User: The target is an ACT domain-containing protein from Pedobacter.

Target sequence: MSRYITIISTIIESGSDTGLIALAAAGLQDISEWSIDLEDCDKVIRIVSAKDISNEFCEKLALFGIKASVMQIFDDRYHLM

Starting antibody Fv, numbered sequentially along each chain: VH: QVQLVQSGAEVKKPGASVKVSCKASGYDFAKLVVHWVRQAPGQGLEWMGETLQLIDFETYNEKFKGKATMTRDTSTSTAYMELSSLRSEDTAVYYCTITIVNDDEGVYWGQGTLVTVSS VL: DIVMTQTPLSLSVTPGQPASISCRSSQSLLSDNGNTWLEWYLQKPGQSPKLLIYKVSNRASGVPDRFSGSGSGTDFTLKISRVEAEDVGVYYCFQATGSSSTFGQGTKLEIK

Predicted complex (target, then binder):
């Protein structure tokens, strides 16, 4: 089974946006874990998944009004995709 | 040219903890994936987990969750692995080993740290 | 976890003769992007392990061409075309697919 580590920058305007990010992550079965660094100026999200979910995740965030872009995607051996 | 120097051998009693250090030099520490591998006397290699500072990420072998804690200090380019509640079965050589982000063959091993757990 | 099974666990070889070590994984090691993260390591007596082969068949720098790796999916082989005294040690296959990496049990190679 493959592993992807997806690094996403976001624009978070309120604390309620964190709840919407959690909801977006919960809606994708292939995500095994995620975290967000709220102290980082880019509000970086790290997602571990079995498939490349980067487009789907950013689309879910966009439906919630949260701007996000994919910074990097790492494969099993930490190669950049 | 990456070099890894580990802390010295330790003798511990059951129930104690031990913290092994691994100082890296010769490359940007943030881009080093630090793995920990143990080898009990006369036995094979066992992968314990990995950390990567660049993305503040770590993964543990399920066997070692709650037993091992991997940390790092970027200011000293040093990775740490701490084992708690030591038992005689934890007697082993503990290696740190490095792979490099986006590099297939950049693999480096520390010299190993013998941890002996005896009554 | 993906279990890596090596056979044989021990080899005794006359110098100059070939050796072959098999490694089988409990699941396919082919990743979605077409890479197979299968490596071979040699641990010589009293030393830390050293990388021999990465991505199934690529020799690491400084590894003699008598070492070759092959295989796909779940079945992998390390071959030594002519064993030399310096090849003594324990050989490990290693997989880095998914969230957990695993070593095989090791194959001890000795000179007869």
């Amino acid at each position: 089974m493959s592993r992807y580590i997806t690094i996403i920058s976001t624009i978070i305007e309120s604390g309620s946006d964190t709840g919407l990010i959690a909801l977006a992550a919960a809606g994708l079965q292939d995500i095994s874990e995620w975290s967000i660094d709220l102290e980082d100026c880019d509000k970086v999200i790290r997602i571990v998944s079995a498939k490349d979910i980067s487009n789907e995740f950013c689309e879910k965030l966009a439906l919630f009004g949260i701007k996000a872009s994919v910074m990097q995607i790492f494969d099993d051996r930490y190669h950049l995709m | 040219q990456v070099q890894l120097v580990q802390s010295g051998a330790e003798v511990k009693k059951p129930g104690a903890s031990v913290k092994v250090s691994c100082k890296a030099s010769g490359y940007d520490f943030a881009k080093l994936v630090v793995h920990w591998v143990r080898q009990a006397p006369g036995q094979g290699l066992e992968w314990m987990g990995e950390t990567l500072q660049l993305i503040d990420f770590e993964t543990y072998n399920e066997k070692f969750k709650g037993k091992a804690t991997m940390t790092r200090d970027t200011s000293t380019s040093t990775a740490y692995m701490e084992l708690s509640s030591l038992r005689s079965e934890d007697t082993a050589v503990y290696y740190c080993t490095i792979t490099i982000v986006n590099d297939d063959e950049g693999v480096y091993w520390g010299q190993g740290t013998l941890v002996t757990v005896s009554s | 976890d993906i279990v890596m099974t090596q056979t044989p666990l021990s080899l005794s070889v006359t110098p100059g003769q070939p050796a072959s070590i098999s490694c089988r994984s409990s699941q396919s090691l082919l990743s979605d992007n077409g890479n197979t993260w299968l490596e071979w390591y040699l641990q010589k007596p009293g030393q830390s392990p050293k990388l021999l082969i990465y991505k199934v068949s690529n020799r690491a720098s400084g590894v003699p061409d008598r070492f070759s790796g092959s295989g796909s999916g779940t079945d992998f082989t390390l071959k030594i075309s002519r064993v030399e005294a310096e090849d003594v040690g324990v050989y490990y296959c290693f997989q880095a697919t998914g969230s957990s990496s695993t070593f095989g049990q090791g194959t001890k190679l000795e000179i007869k």

All structures and effects come from comparing computed predictions, not from measurements.

In the first trial, does heavy-chain E50Y + D104L with light-chain S31Y impair binding?

Advisor: Yes, predicted binding is greatly impaired. Originally, heavy-chain Glu50 forms a salt bridge with target Arg3 and a hydrogen bond with target Tyr78, while heavy-chain Asp104 bonds to target His79. Removing both carboxylates may be costly, but the variant has no reliable pose to inspect. The starting design remains the baseline.

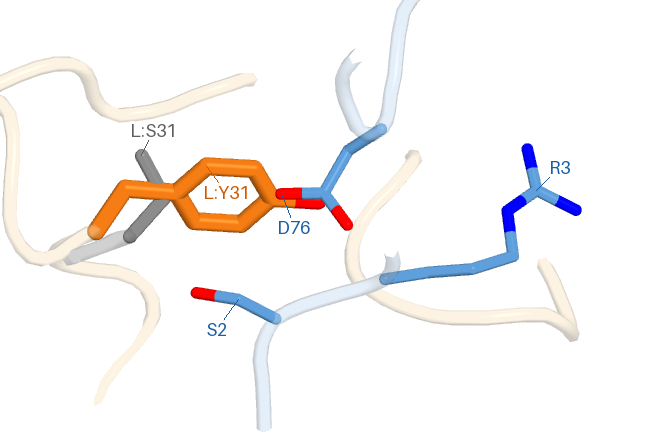
Light-chain S31Y overlaid on the earlier pose, with the old side chain gray, the new orange, and target Ser2, Arg3 and Asp76 blue. The close-ups each come from a single predicted structure, whose polar contacts are dashed; some don't hold up in repeat predictions, and the text doesn't count them.

User: Is binding diminished in the heavy-chain D56N + light-chain D32N variant?

Advisor: No, predicted binding is enhanced, and this becomes the baseline. Heavy-chain Asp56 only grazes target Arg46, whereas Asn56 makes a backbone hydrogen bond there and also bonds to target Asp37, perhaps because charge repulsion is relieved. Light-chain Asn32 keeps its bonds to target Ser2 but trades one with target Tyr4 for packing. Neither substitution can be credited alone.

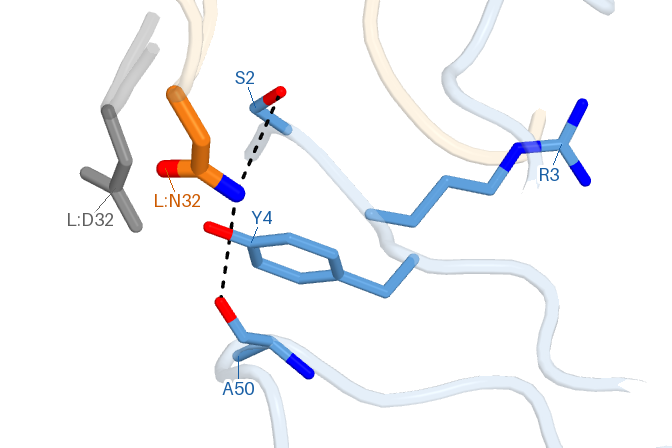
Light-chain D32N beside target Ser2, Arg3 and Tyr4.

User: With heavy-chain F57Y + T59V, does the binder become less sticky?

Advisor: Yes, it is predicted to be much less sticky. Heavy-chain Tyr57 keeps phenylalanine's contacts with target Ile5, Arg46, Val48 and Tyr78, but heavy-chain Val59 cannot make threonine's hydrogen bond to target Arg3. That loss, or the new hydroxyl in a largely nonpolar patch, may be responsible.

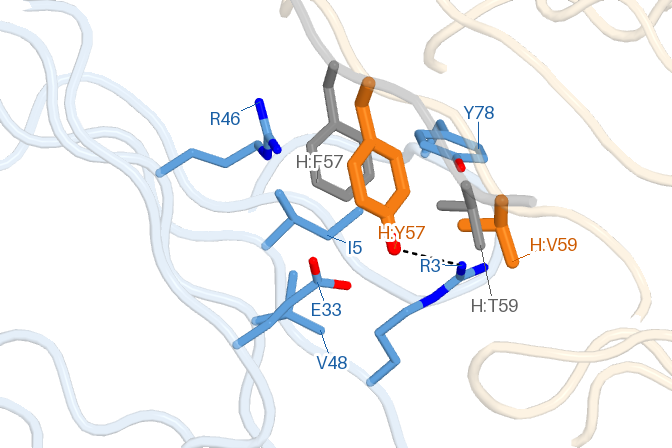
Heavy-chain F57Y + T59V near target Arg3, Ile5, Val48 and Tyr78.

User: Is binding gained or reduced with heavy-chain I55V + D104E?

Advisor: Sharply reduced, in the prediction. Heavy-chain Ile55 touches target Ile7 and Phe74 and has a backbone bond to target Arg46; the shorter valine retains only Ile7. Heavy-chain Glu104 rests against target His79 without aspartate's hydrogen bond. Side-chain length may matter at either site.

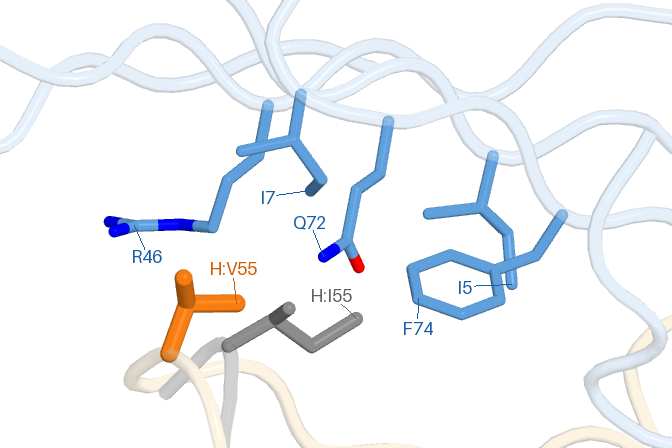
Heavy-chain I55V near target Ile7, Arg46 and Phe74.

User: Up, down, or flat: binding after heavy-chain D104H + light-chain S99A?

Advisor: Down, as modelled. Light-chain Ala99 meets target Arg3 more closely than serine does, but heavy-chain His104 merely leans on target His79. Losing aspartate's hydrogen bond there plausibly outweighs the added packing.

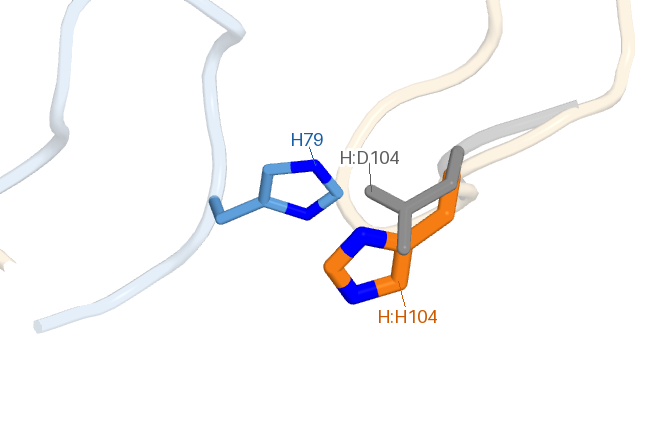
Heavy-chain D104H beside target His79.

User: Does heavy-chain E50Y + light-chain S99E damage the interface?

Advisor: Yes, predicted binding likely suffers badly, and the variant cannot be placed with confidence. Both trials containing heavy-chain E50Y end this way, suggesting that the salt bridge to target Arg3 matters, though neither isolates it.

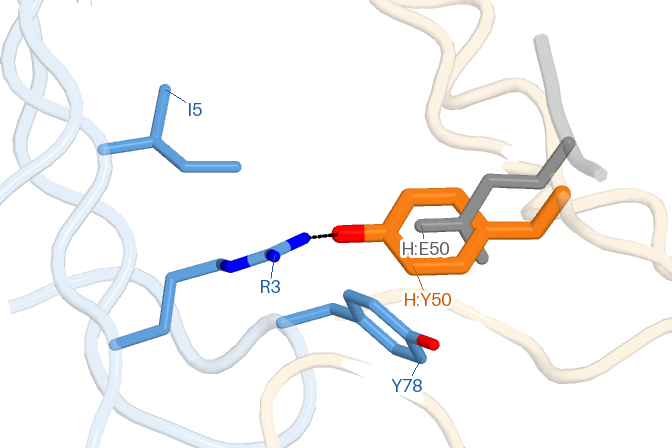
Heavy-chain E50Y near target Arg3, Ile5 and Tyr78.

User: Does light-chain W37Y + S99F impair binding?

Advisor: No, it improves predicted binding, and both substitutions join the baseline. Where serine hardly reaches target Arg3, light-chain Phe99 spreads across target Met1, Arg3, Val48, Ser49 and Ala50. Light-chain Tyr37 keeps tryptophan's contacts with target Arg77 and His79 and adds Asp76. The surface newly covered by phenylalanine is a likely contributor, although the pair changes together.

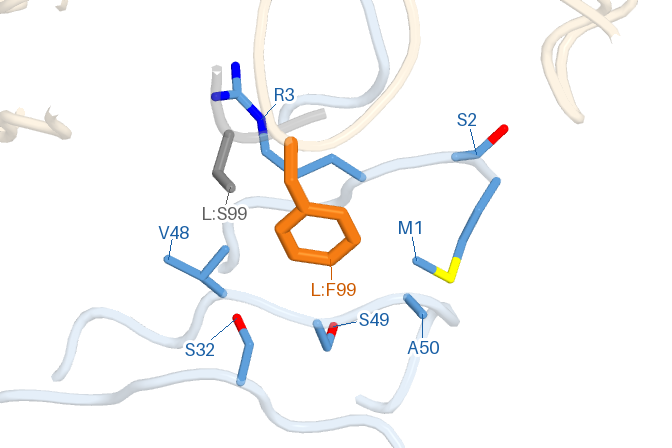
Light-chain S99F among target Met1, Arg3, Val48, Ser49 and Ala50.

User: Is binding diminished in the heavy-chain I55Y + light-chain N32L variant?

Advisor: Yes, computed binding is greatly diminished. Heavy-chain Tyr55 gains a hydrogen bond to target Gln72 but gives up isoleucine's contact with target Ile5. Light-chain Leu32 touches target Tyr4 but cannot bond to it as the baseline's asparagine does. The new contacts apparently fail to compensate.

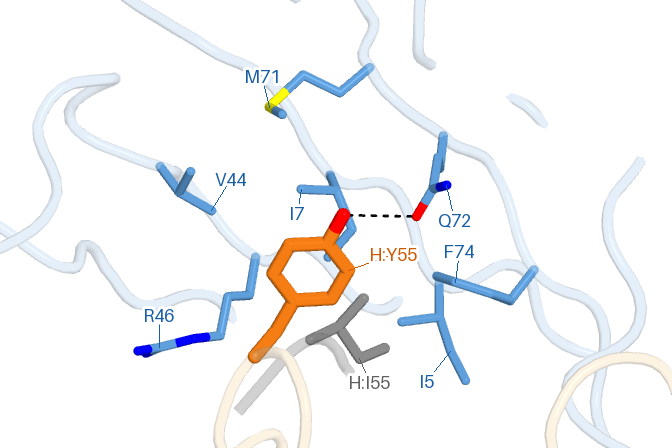
Heavy-chain I55Y near target Ile5, Ile7, Gln72 and Phe74.

User: With heavy-chain G106A and light-chain S28T + N32D, does the binder become less sticky?

Advisor: No, it is predicted to be stickier, and all three enter the baseline. Restored light-chain Asp32 adds a hydrogen bond to target Ser2 and packing against target Tyr4. Heavy-chain Ala106 just brushes target Arg77, and light-chain Thr28 makes no lasting contact. Aspartate offers the most visible explanation, so the earlier gain may have owed more to heavy-chain D56N, but neither is isolated.

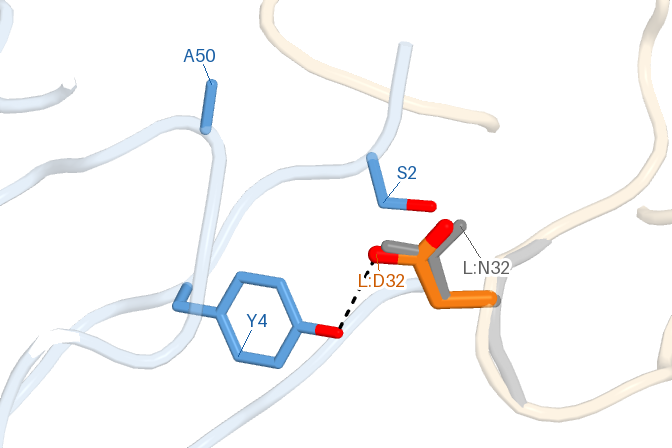
Light-chain N32D beside target Ser2, Tyr4 and Ala50.

User: Is binding gained or reduced with heavy-chain F57V + N102M?

Advisor: Predicted binding is greatly reduced, with no dependable pose. In the baseline, heavy-chain Phe57 spans target Ile5, Arg46, Val48 and Tyr78, and heavy-chain Asn102 bonds to the backbone of target Leu80. Valine is probably too small for the first role, and methionine lacks the amide for the second.

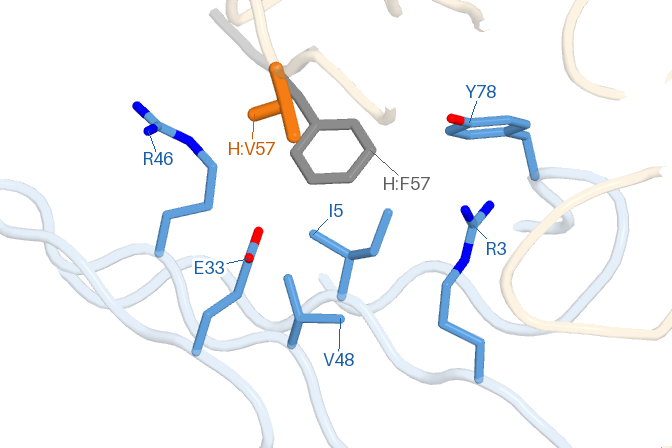
Heavy-chain F57V overlaid on the earlier pose near target Ile5, Arg46, Val48 and Tyr78.

User: Up, down, or flat: binding after heavy-chain L54D with light-chain S31K + G98Q?

Advisor: Far down, by prediction. Light-chain Lys31 gains a salt bridge to target Asp76, but light-chain Gln98 loses glycine's backbone bond to that residue and touches target Tyr78 instead. Heavy-chain position 54 stays peripheral. The light-chain loop may need glycine's small size or flexibility.

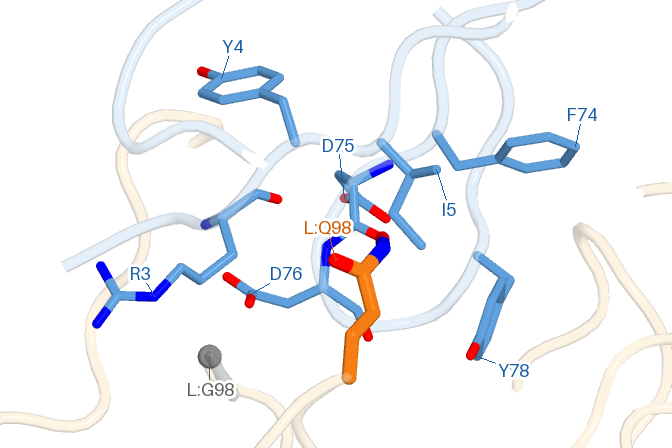
Light-chain G98Q near target Asp76 and Tyr78, with the old binder overlaid on the new pose.

User: Does heavy-chain D104E + light-chain Y37V damage the interface?

Advisor: Yes, binding is expected to suffer severely. Heavy-chain Asp104 bonds to target Arg77 and His79, whereas glutamate, despite having the same charge, finds no stable contact. Light-chain Val37 still meets target Arg77 but loses Asp76, probably for lack of the ring's reach.

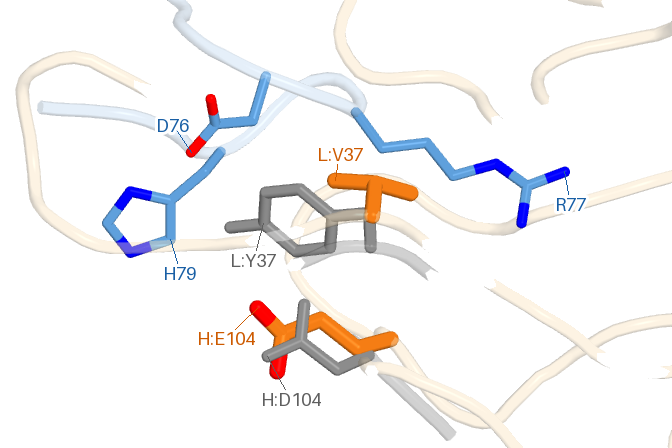
Light-chain Y37V + heavy-chain D104E around target Asp76, Arg77 and His79.

User: Does heavy-chain L54I + V107E impair binding?

Advisor: Yes, modelled binding is greatly impaired. Both positions scarcely meet the target, so their own contacts do not explain it. The effect may be indirect: heavy-chain Ile55 loses target Phe74, and heavy-chain Phe57 and Val101 lose target Tyr78.

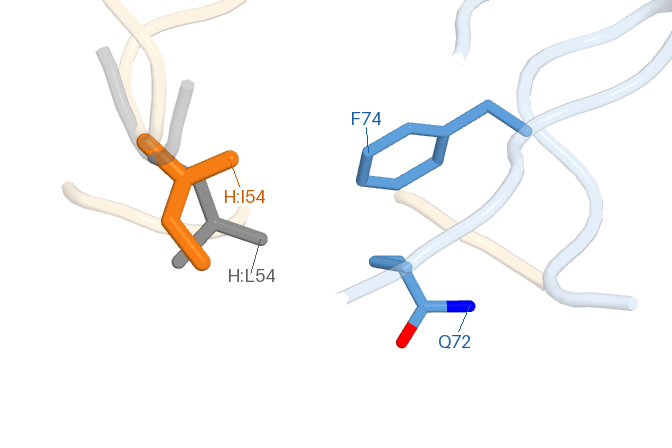
Heavy-chain L54I near target Gln72 and Phe74.

User: Is binding diminished with heavy-chain D104E and light-chain D32L + G98V?

Advisor: Yes, predicted binding is heavily diminished, and no trustworthy pose emerges. All three baseline residues make hydrogen bonds: heavy-chain Asp104 to target Arg77 and His79, light-chain Asp32 to target Ser2 and Tyr4, and light-chain Gly98 to target Asp76. Disturbing them together may unseat the binder.

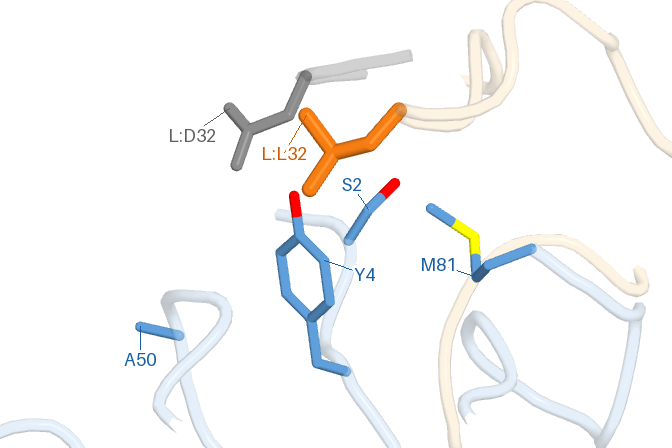
Light-chain D32L beside target Ser2 and Tyr4.

User: With light-chain S31Y + D32Y + F99I, does the binder become less sticky?

Advisor: Yes, far less sticky in the prediction, and its placement is uncertain. Bulky tyrosines replace small residues that bond to target Asp76, Ser2 and Tyr4, while isoleucine replaces the broad ring of light-chain Phe99. Crowding and lost coverage are both plausible.

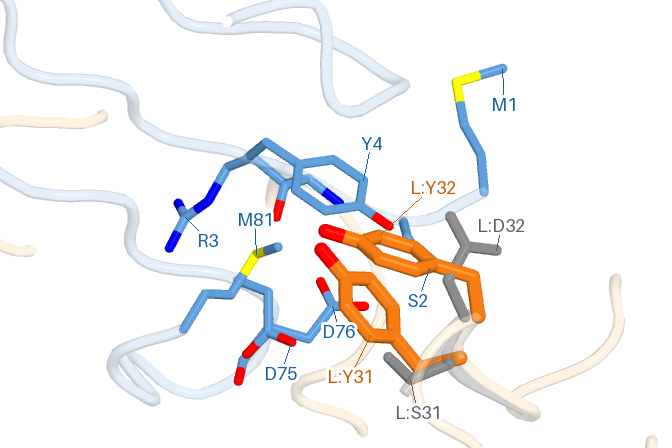
Light-chain S31Y + D32Y overlaid on the earlier pose near target Ser2, Tyr4 and Asp76.

User: Is binding gained or reduced with light-chain A96R + F99D?

Advisor: Reduced, as computed. Replacing a marginal alanine, light-chain Arg96 brings positive charge close to target Arg77. Light-chain Asp99 only skims target Arg3, Ser32 and Val48, which phenylalanine covers. Repulsion, lost packing or both could account for it.

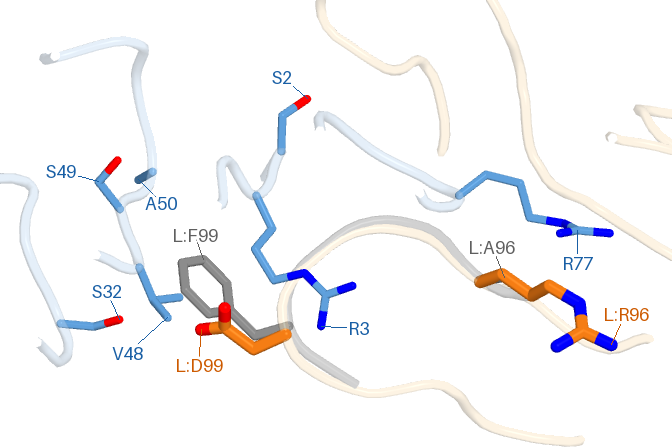
Light-chain A96R + F99D near target Arg3, Ser32, Val48 and Arg77.

User: Up, down, or flat: binding after heavy-chain L52N + F57K with light-chain Y37L?

Advisor: Predicted binding is far down, without a credible pose. Heavy-chain Leu52 and Phe57 both lie against target Tyr78, where polar replacements probably fit poorly. Light-chain Leu37 also lacks the ring that meets target Asp76 and Arg77.

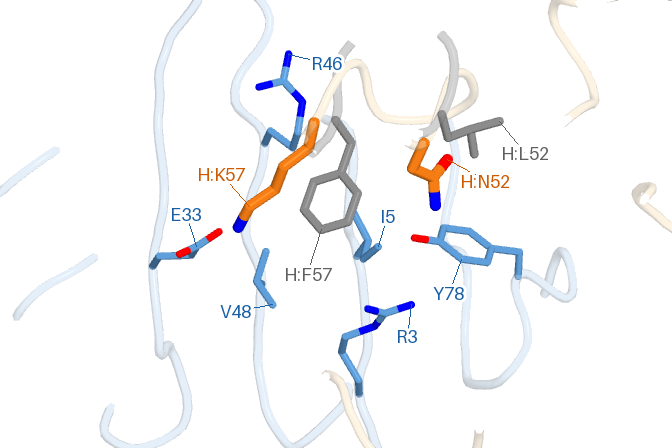
Heavy-chain L52N + F57K overlaid on the earlier pose near target Ile5, Arg46 and Tyr78.

User: Which design is best overall, and what does this target want?

Advisor: The best carries heavy-chain D56N + G106A and light-chain S28T + W37Y + S99F, with light-chain Asp32 restored. It is predicted to bind far better than the start, with a confidently modelled interface.

Final sequence: VH: QVQLVQSGAEVKKPGASVKVSCKASGYDFAKLVVHWVRQAPGQGLEWMGETLQLINFETYNEKFKGKATMTRDTSTSTAYMELSSLRSEDTAVYYCTITIVNDDEAVYWGQGTLVTVSS VL: DIVMTQTPLSLSVTPGQPASISCRSSQTLLSDNGNTYLEWYLQKPGQSPKLLIYKVSNRASGVPDRFSGSGSGTDFTLKISRVEAEDVGVYYCFQATGFSSTFGQGTKLEIK

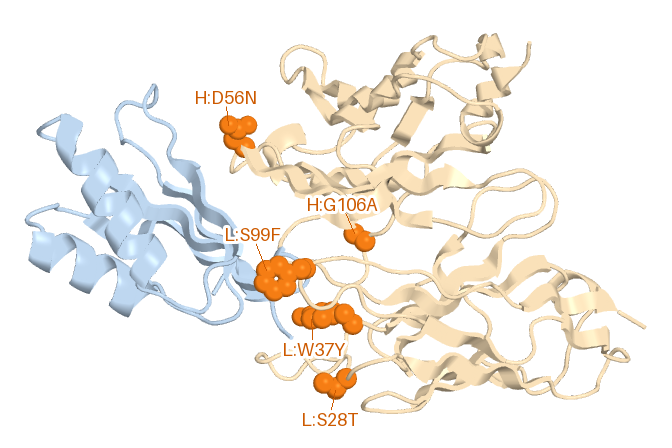
The final complex, with the target pale blue, the binder pale orange and side chains that differ from the start as orange spheres.

The predictions favor acidic partners for the target's arginines: heavy-chain Glu50 for target Arg3, and light-chain Glu39 for target Arg77. They favor hydrophobic heavy-chain Leu52, Ile55 and Phe57 over the patch formed by target Ile5, Ile7, Val48, Phe74 and Tyr78. Aromatic rings appear to suit light-chain position 99, against target Met1, Arg3 and Val48 to Ala50, and light-chain position 37, beside target Asp76 and Arg77.

Compact residues supply the favored hydrogen bonds: light-chain Asp32 to target Ser2 and Tyr4, light-chain Ser31 and Gly98 to target Asp76, heavy-chain Asn56 to target Arg46, and heavy-chain Asn102 and Asp104 along target Arg77 to Leu80.

Because substitutions always come in groups, these individual preferences are inferences. The predictions argue against replacing heavy-chain Glu50, Ile55 or Phe57, lengthening heavy-chain Asp104, enlarging light-chain Gly98, or placing positive charge beside target Arg77.